User: How can a nanobody grip a surface where exposed hydrophobic side chains lie among charged and polar ones? The target is a nonstructural protein from Microviridae sp., possibly just one domain of it.

Target sequence: MIFKIFSVYDQKAECYLPPFYLPNRNVAVRTFQDSVNNPSHAFNHHPGDYVLVELGEFDDNSASFDIYPALKSLGTAFEYITKEGQPHESQ

Starting nanobody: DVQLVESGGGLVQAGGSLRVSCAASGRTSNIVFMGWFRQAPGKEREFVAAIFWSDGGTYYADSVKGRFTISRDSAKNTVYLQMNSLKPEDTAVYYCAALELSTDPSTGITPFQEYWGQGTQVTVSS

A model of the two together, with the target as the first chain:
Amino acid sequence: MIFKIFSVYDQKAECYLPPFYLPNRNVAVRTFQDSVNNPSHAFNHHPGDYVLVELGEFDDNSASFDIYPALKSLGTAFEYITKEGQPHESQ
Amino acid sequence: DVQLVESGGGLVQAGGSLRVSCAASGRTSNIVFMGWFRQAPGKEREFVAAIFWSDGGTYYADSVKGRFTISRDSAKNTVYLQMNSLKPEDTAVYYCAALELSTDPSTGITPFQEYWGQGTQVTVSS
């Protein structure tokens, strides 16, 4: 199976958190969104500091890593915060 | 830690139905999602389905859409996979998986921990 490899960049600490492996980007984005909206977790407390990134692929059949030449930013935790009563601003 | 126990596997005829379940125990308060993967003999493991704990949102592999339904009982930390219109190609070991949002005081921020069950055999005969 080909997994996608993700990490979270901590902009204040200037480091990447331990990577994690998920079946696809959609599951990873949803995982990050749910985690950001957990008030017990650091992603919720300082959401502007954390960036979801996609690093590459892992084939669990061959133990082969295919790391992208440039990582893909999928946005900050702030972009995934669900705020009750926040208007949907198009303006 | 989280421990996962699958049950409900067995032998079924093509066109039949089967329901497998997976119960999570231990430290379960931070589960993000639970789901199913499968591996047939001589084939690569594949994603089957996932359900998110926050709102019950579901994701399916294309090969099972419309035939399989993932559901949950959040009070029991249990996930179910209802498998309908079973085909011989669905024969596999079905693995339960859980993703936990982890906070480790020794490292500050440790984002996620994966847990896997032992697997349950599903065999679809022609």

Advisor: It has to cover the greasy parts while leaving polar groups with partners or water. Here the target offers L17, F20 and L22, beside a helix bearing V27, R30, T31, D34 and S35. Numbering is sequential along each chain, with no antibody scheme. All structures and outcomes here are computed, and none has been tested experimentally.

User: The starting design is the running best. Binder G57, in CDR2, only grazes target R30. What does G57D do?

Advisor: The variant is about level by the score and is not kept. D57 forms a salt bridge with R30, but binder D55 already pairs with that arginine, so a second acid may add little.

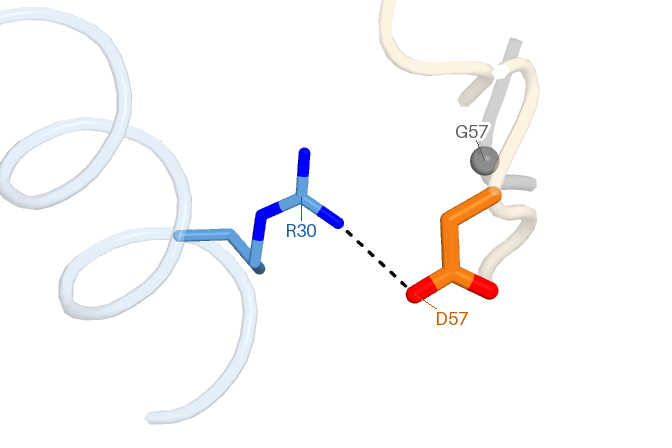
G57D beside target R30, with the old side chain gray, the new one orange and target residues blue. Throughout, dashed lines are the polar contacts of just the one model drawn; the discussion ignores those that don't recur across predictions.

User: Binder F52, also in CDR2, rests against target V27, R30 and T31. What about F52Q?

Advisor: It comes out far behind in the prediction, with no reliable placement on the target. Glutamine probably cannot replace the broad nonpolar face that the ring lays on the helix.

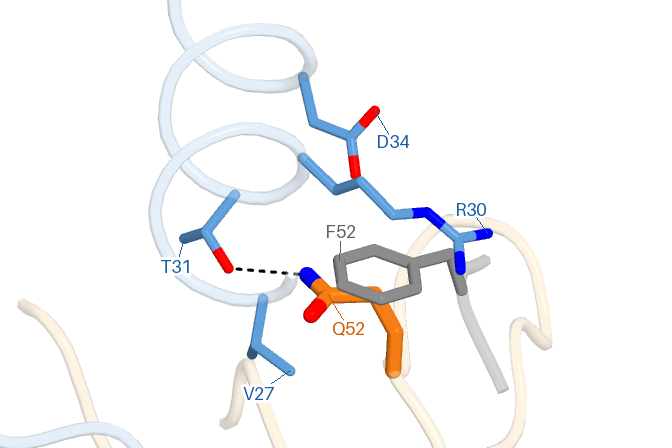
F52Q with target V27, R30, T31 and D34.

User: In CDR1, binder F33 contacts target L22 and V27. How does F33T fare?

Advisor: It is predicted to bind worse, and its position is uncertain. Threonine is likely too short and polar to cover those hydrophobic side chains.

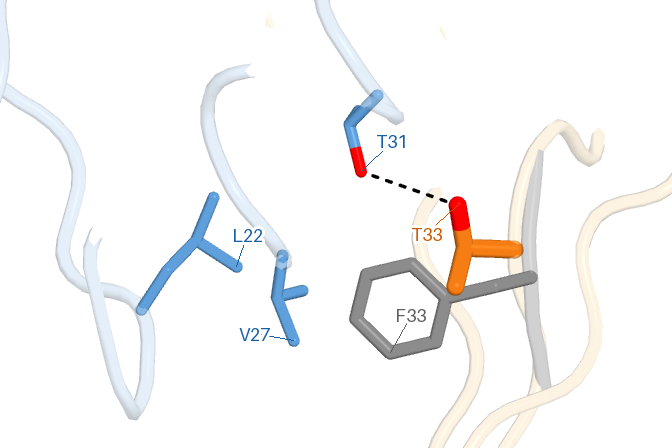
F33T with target L22, V27 and T31.

User: Suppose F52K comes with D55S, changing both the ring on the helix and the acid paired with target R30?

Advisor: The pair is far inferior by the score and yields no dependable complex. Putting a positive charge near R30 while removing its partner is plausibly unfavorable, though the two effects cannot be separated.

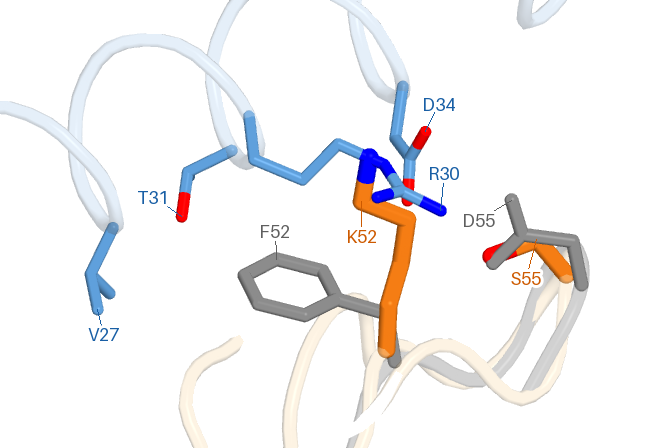
F52K and D55S, laid onto the earlier design's pose, with target V27, R30, T31 and D34.

User: Binder S54, in CDR2, hydrogen bonds to target D34. What happens with S54G?

Advisor: The variant comes out behind, without a settled binding mode. Glycine leaves no side chain to meet D34 and may loosen the loop, so the hydrogen bond itself need not be the cause.

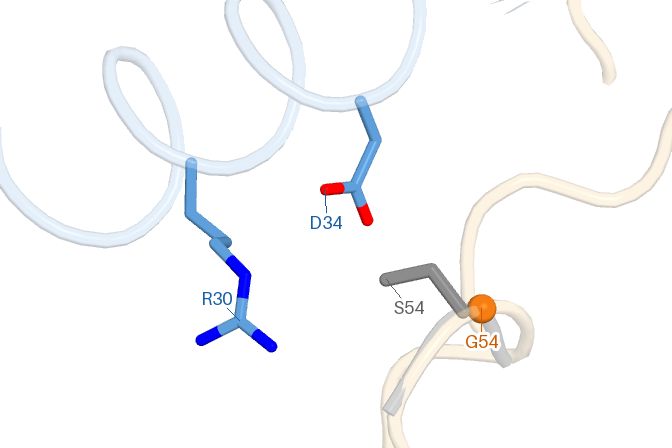
S54G with target R30 and D34.

User: Take F52H with I109T. Binder F52 lies on the helix, and I109, in CDR3, touches target L17, A42 and Y50.

Advisor: Predicted binding is much worse, and the docking is unreliable. Both replacements make a hydrophobic contact smaller and more polar, and either could be responsible.

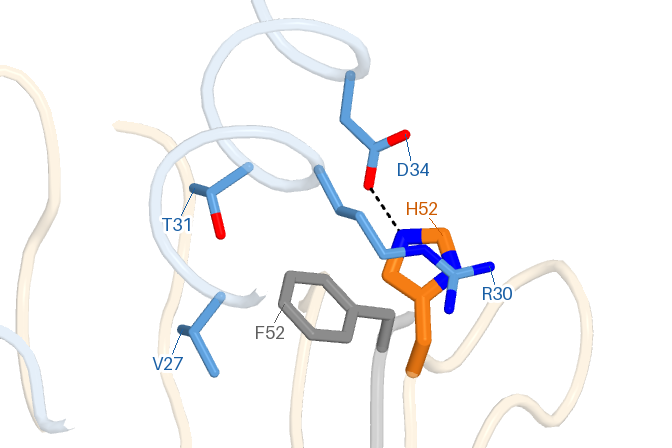
F52H with target V27, R30, T31 and D34.

User: Binder V32, in CDR1, sits against target T31. What does V32I give?

Advisor: It comes out ahead in the prediction and becomes the running best. I32 still meets T31, while binder T110 gains target P18 and binder P111 gains target F43. The extra carbon may fill space better and subtly reseat the nanobody.

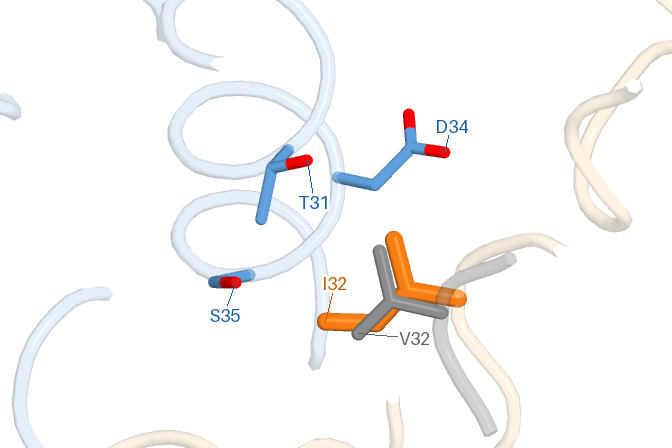
V32I with target T31, D34 and S35.

User: With I32 in place, what about Y59L? This CDR2 tyrosine spans target N26, V27 and R30.

Advisor: That variant is inferior by the score. L59 keeps N26 and V27 but misses R30. Binder I32 picks up target D34, while binder F52 loses target T31. Tyrosine's shape seems better suited to reaching the arginine.

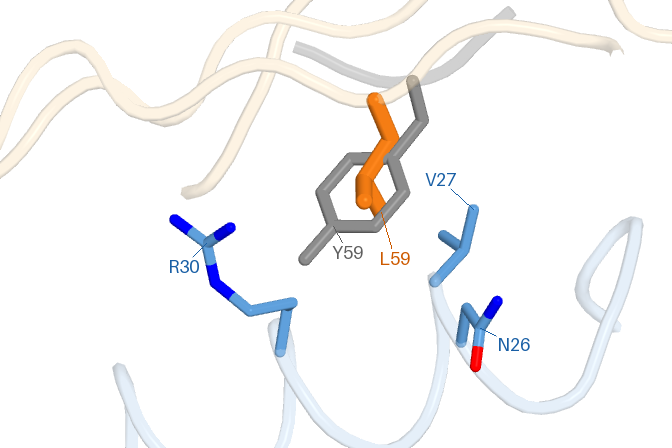
Y59L with target N26, V27 and R30.

User: Binder P111, in CDR3, touches target F20 and F43. And P111T?

Advisor: The prediction hardly changes, so the running best stays. T111 meets target P18 instead, and binder F112 takes up F43. Other contacts come and go, suggesting that this loop can rearrange at little cost.

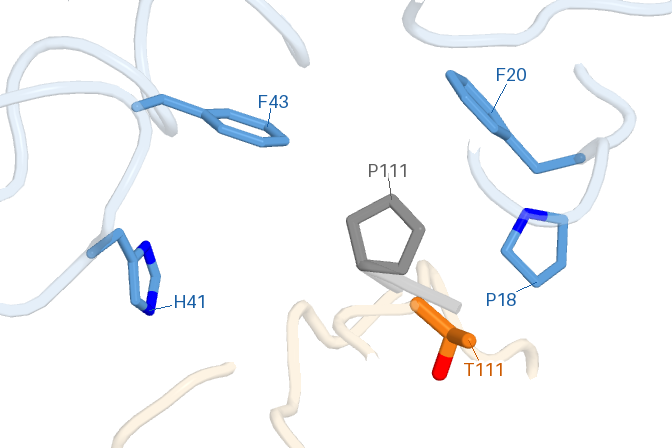
P111T with target P18, F20, H41 and F43.

User: How about N30D with F112M? Binder N30, in CDR1, brushes target N38, and F112, in CDR3, lies against target F20, T31 and S35.

Advisor: Together they fall far behind in the prediction, with no trustworthy pose. Losing the well-embedded ring is a plausible cause, but the new charge may also contribute.

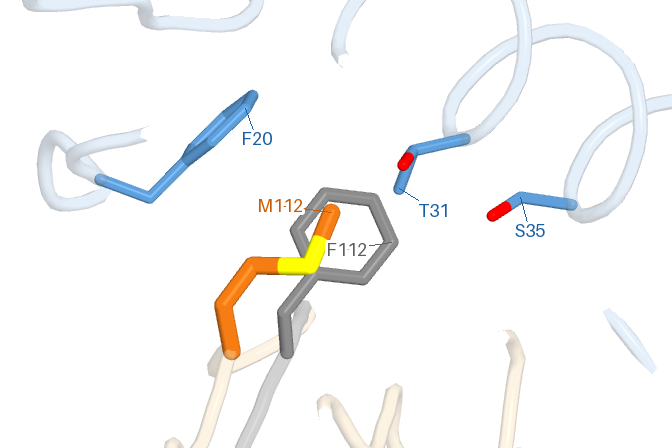
F112M with target F20, T31 and S35.

User: And Y59W with T103S? Binder Y59 covers target N26, V27 and R30, while T103, in CDR3, just reaches target H41.

Advisor: This variant is predicted to bind worse. W59 misses R30, as leucine does, and S103 makes no lasting contact. Binder F52 and L99 lose target T31, although binder R45 gains a salt bridge with target D60. A larger ring does not appear to substitute for tyrosine, but T103S clouds the comparison.

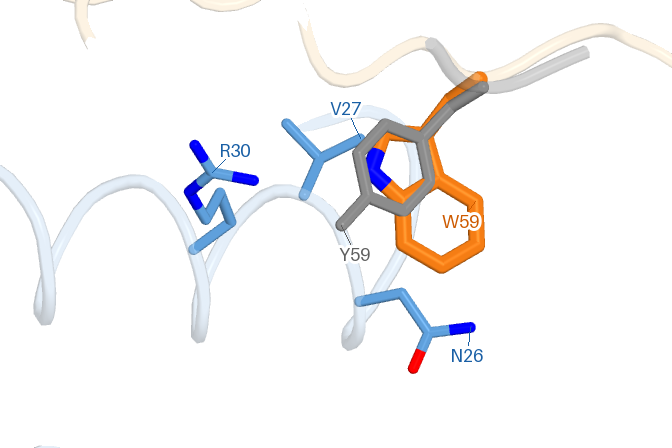
Y59W with target N26, V27 and R30.

User: Binder I32 leans on target T31. What does I32T do?

Advisor: It is far inferior by the score, and the complex is poorly defined. Threonine is branched like valine and isoleucine but carries a hydroxyl, so this spot probably needs a nonpolar side chain.

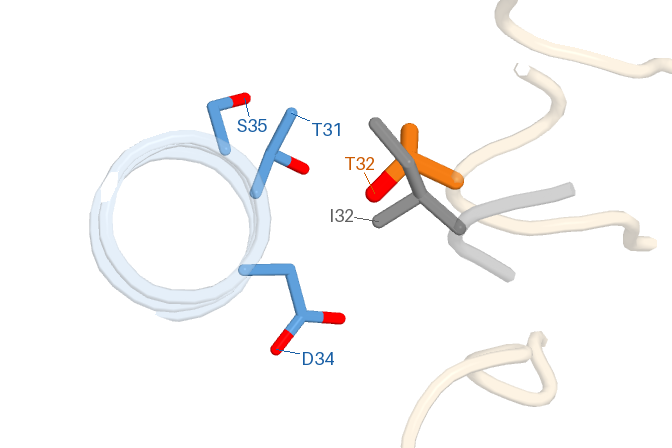
I32T with target T31, D34 and S35.

User: In CDR3, binder L101 contacts target S35, N38 and H41. How does L101I compare?

Advisor: It comes out behind. I101 retains S35 and H41 but loses N38, and binder T110 and P111 lose target P18 and F43, respectively. Branching nearer the backbone may shift the loop.

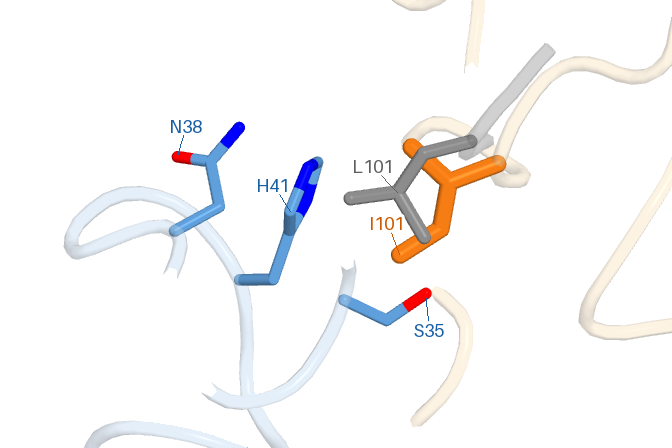
L101I with target S35, N38 and H41.

User: What about F112N alone, at the ring against target F20, T31 and S35?

Advisor: It is predicted to bind much worse and finds no convincing placement. A short amide would likely leave that patch unfilled.

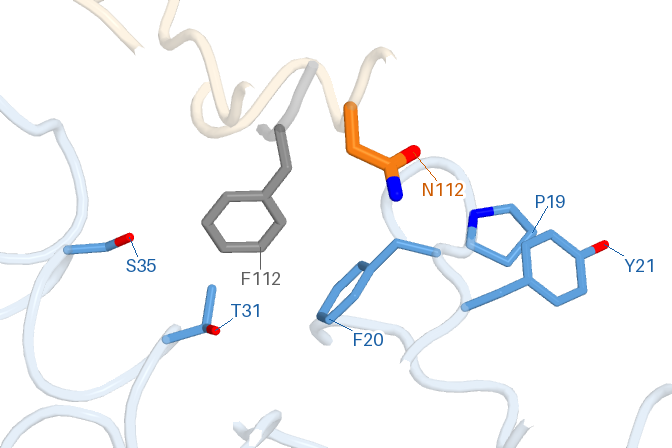
F112N with target P19, F20, Y21, T31 and S35.

User: And F112Y, at the same ring?

Advisor: This one is superior by the score and joins I32 in the running best. Y112 keeps the contacts with target F20, T31 and S35 and adds a hydrogen bond to S35. That bond probably explains the gain, even as binder T110 lets go of target P18.

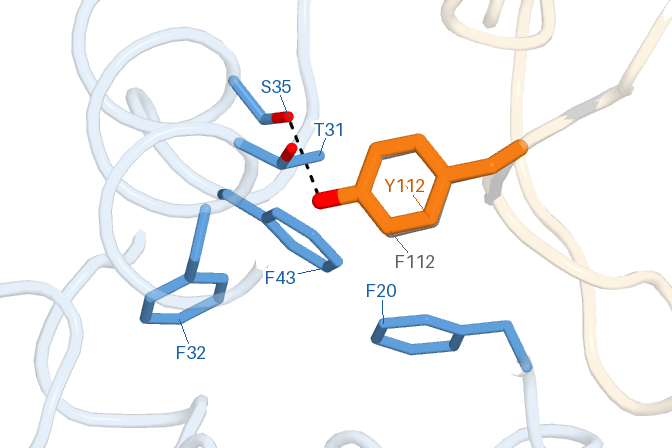
F112Y with target F20, T31, F32, S35 and F43.

User: What of P111M with E114M, both in CDR3? Binder P111 touches target F20 and F43, and E114 has no consistent partner.

Advisor: The pair comes out ahead in the prediction, and both enter the running best. M111 meets target P18, and M114 skims target Y21 and L22. Binder L101, I109 and T110 gain target F43, P18 and L17, respectively, while some other contacts disappear. More nonpolar surface may suit this region, but neither replacement can be credited alone.

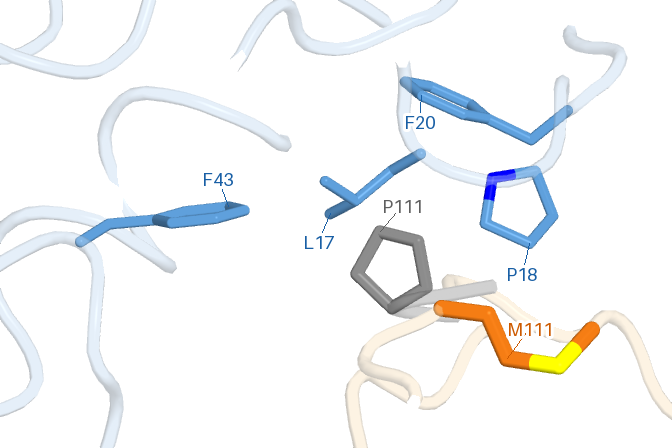
P111M with target L17, P18, F20 and F43.

User: Binder Y112 now contacts target F20, T31 and F43 and hydrogen bonds to S35. What happens with Y112Q?

Advisor: The variant trails far behind in the prediction, its pose unresolved. Glutamine can form hydrogen bonds, but that apparently cannot make up for the ring.

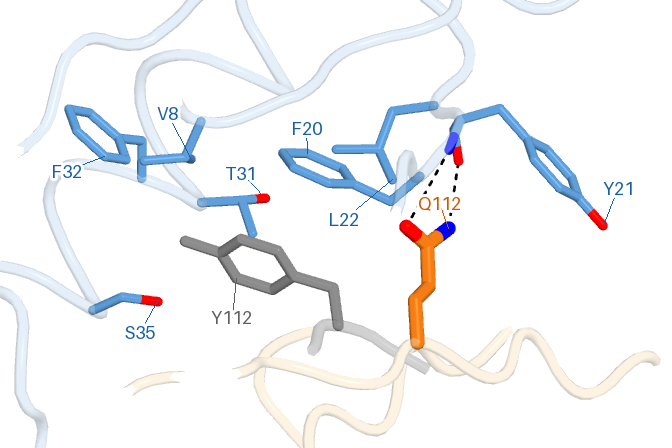
Y112Q with target V8, F20, Y21, L22, T31, F32 and S35.

User: How does S54L do, at the serine bonded to target D34?

Advisor: It is roughly even by the score and is not carried forward. L54 rests against D34, and binder D55 now lies near that like charge. The hydrogen bond thus seems dispensable when another side chain occupies the space.

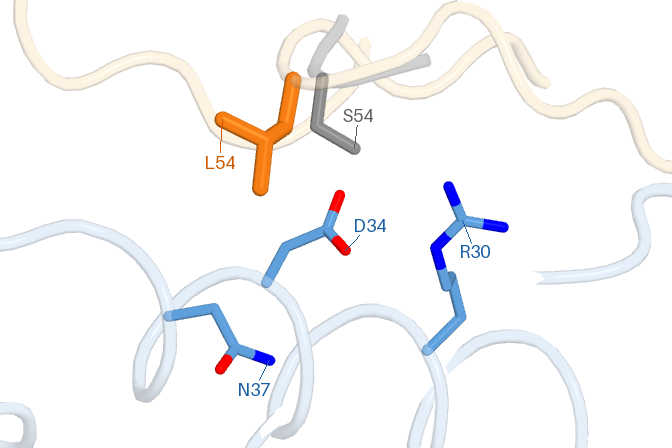
S54L with target R30, D34 and N37.

User: And L101F with T110E? Binder L101 touches target H41 and F43, and T110 touches target L17 and F43.

Advisor: Predicted binding is about the same, so the running best stands. F101 keeps H41 and F43 and adds L17, while E110 only brushes target L17, P18 and A42. A gain and a loss may cancel, or both may be neutral.

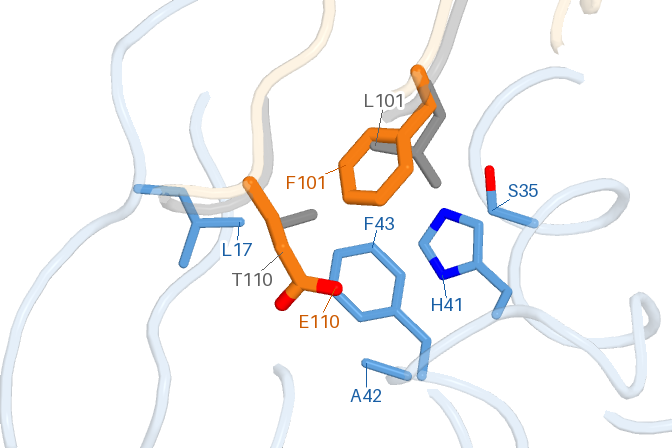
L101F and T110E with target L17, S35, H41, A42 and F43.

User: Which design is best overall?

Advisor: The one carrying V32I, P111M, F112Y and E114M. It is far superior to the start by the score, though its predicted interface is only moderately confident.

Final sequence: DVQLVESGGGLVQAGGSLRVSCAASGRTSNIIFMGWFRQAPGKEREFVAAIFWSDGGTYYADSVKGRFTISRDSAKNTVYLQMNSLKPEDTAVYYCAALELSTDPSTGITMYQMYWGQGTQVTVSS

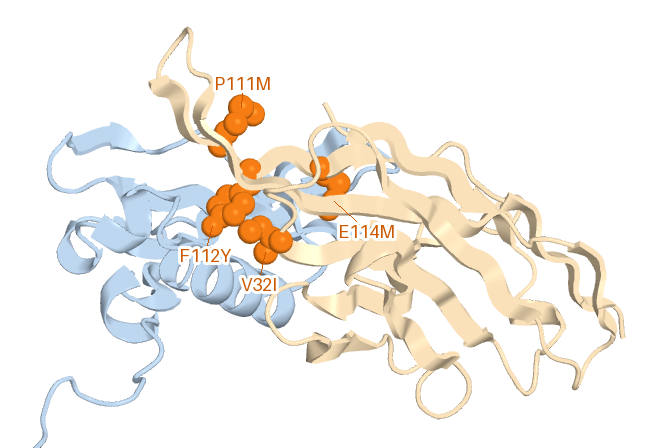
The final complex, with the target pale blue, the binder pale orange and side chains that differ from the start as orange spheres.

User: What does this target want from a binder?

Advisor: The predictions favor a nonpolar core around target T31. That means phenylalanine at binder position 52, isoleucine at 32, and an aromatic ring at 112, preferably tyrosine to hydrogen bond with target S35. Binder F33 suits target L22 and V27, and binder Y59 reaches from target N26 to R30.

At the edges, binder D55 pairs with target R30, and a second acid brings no clear benefit. Binder position 54 accepts serine or leucine, 101 prefers leucine to isoleucine, and methionines at 111 and 114 are favored as a pair. The predictions argue against glycine at 54 and, above all, against trading the side chains at 32, 52 or 112 for smaller polar ones.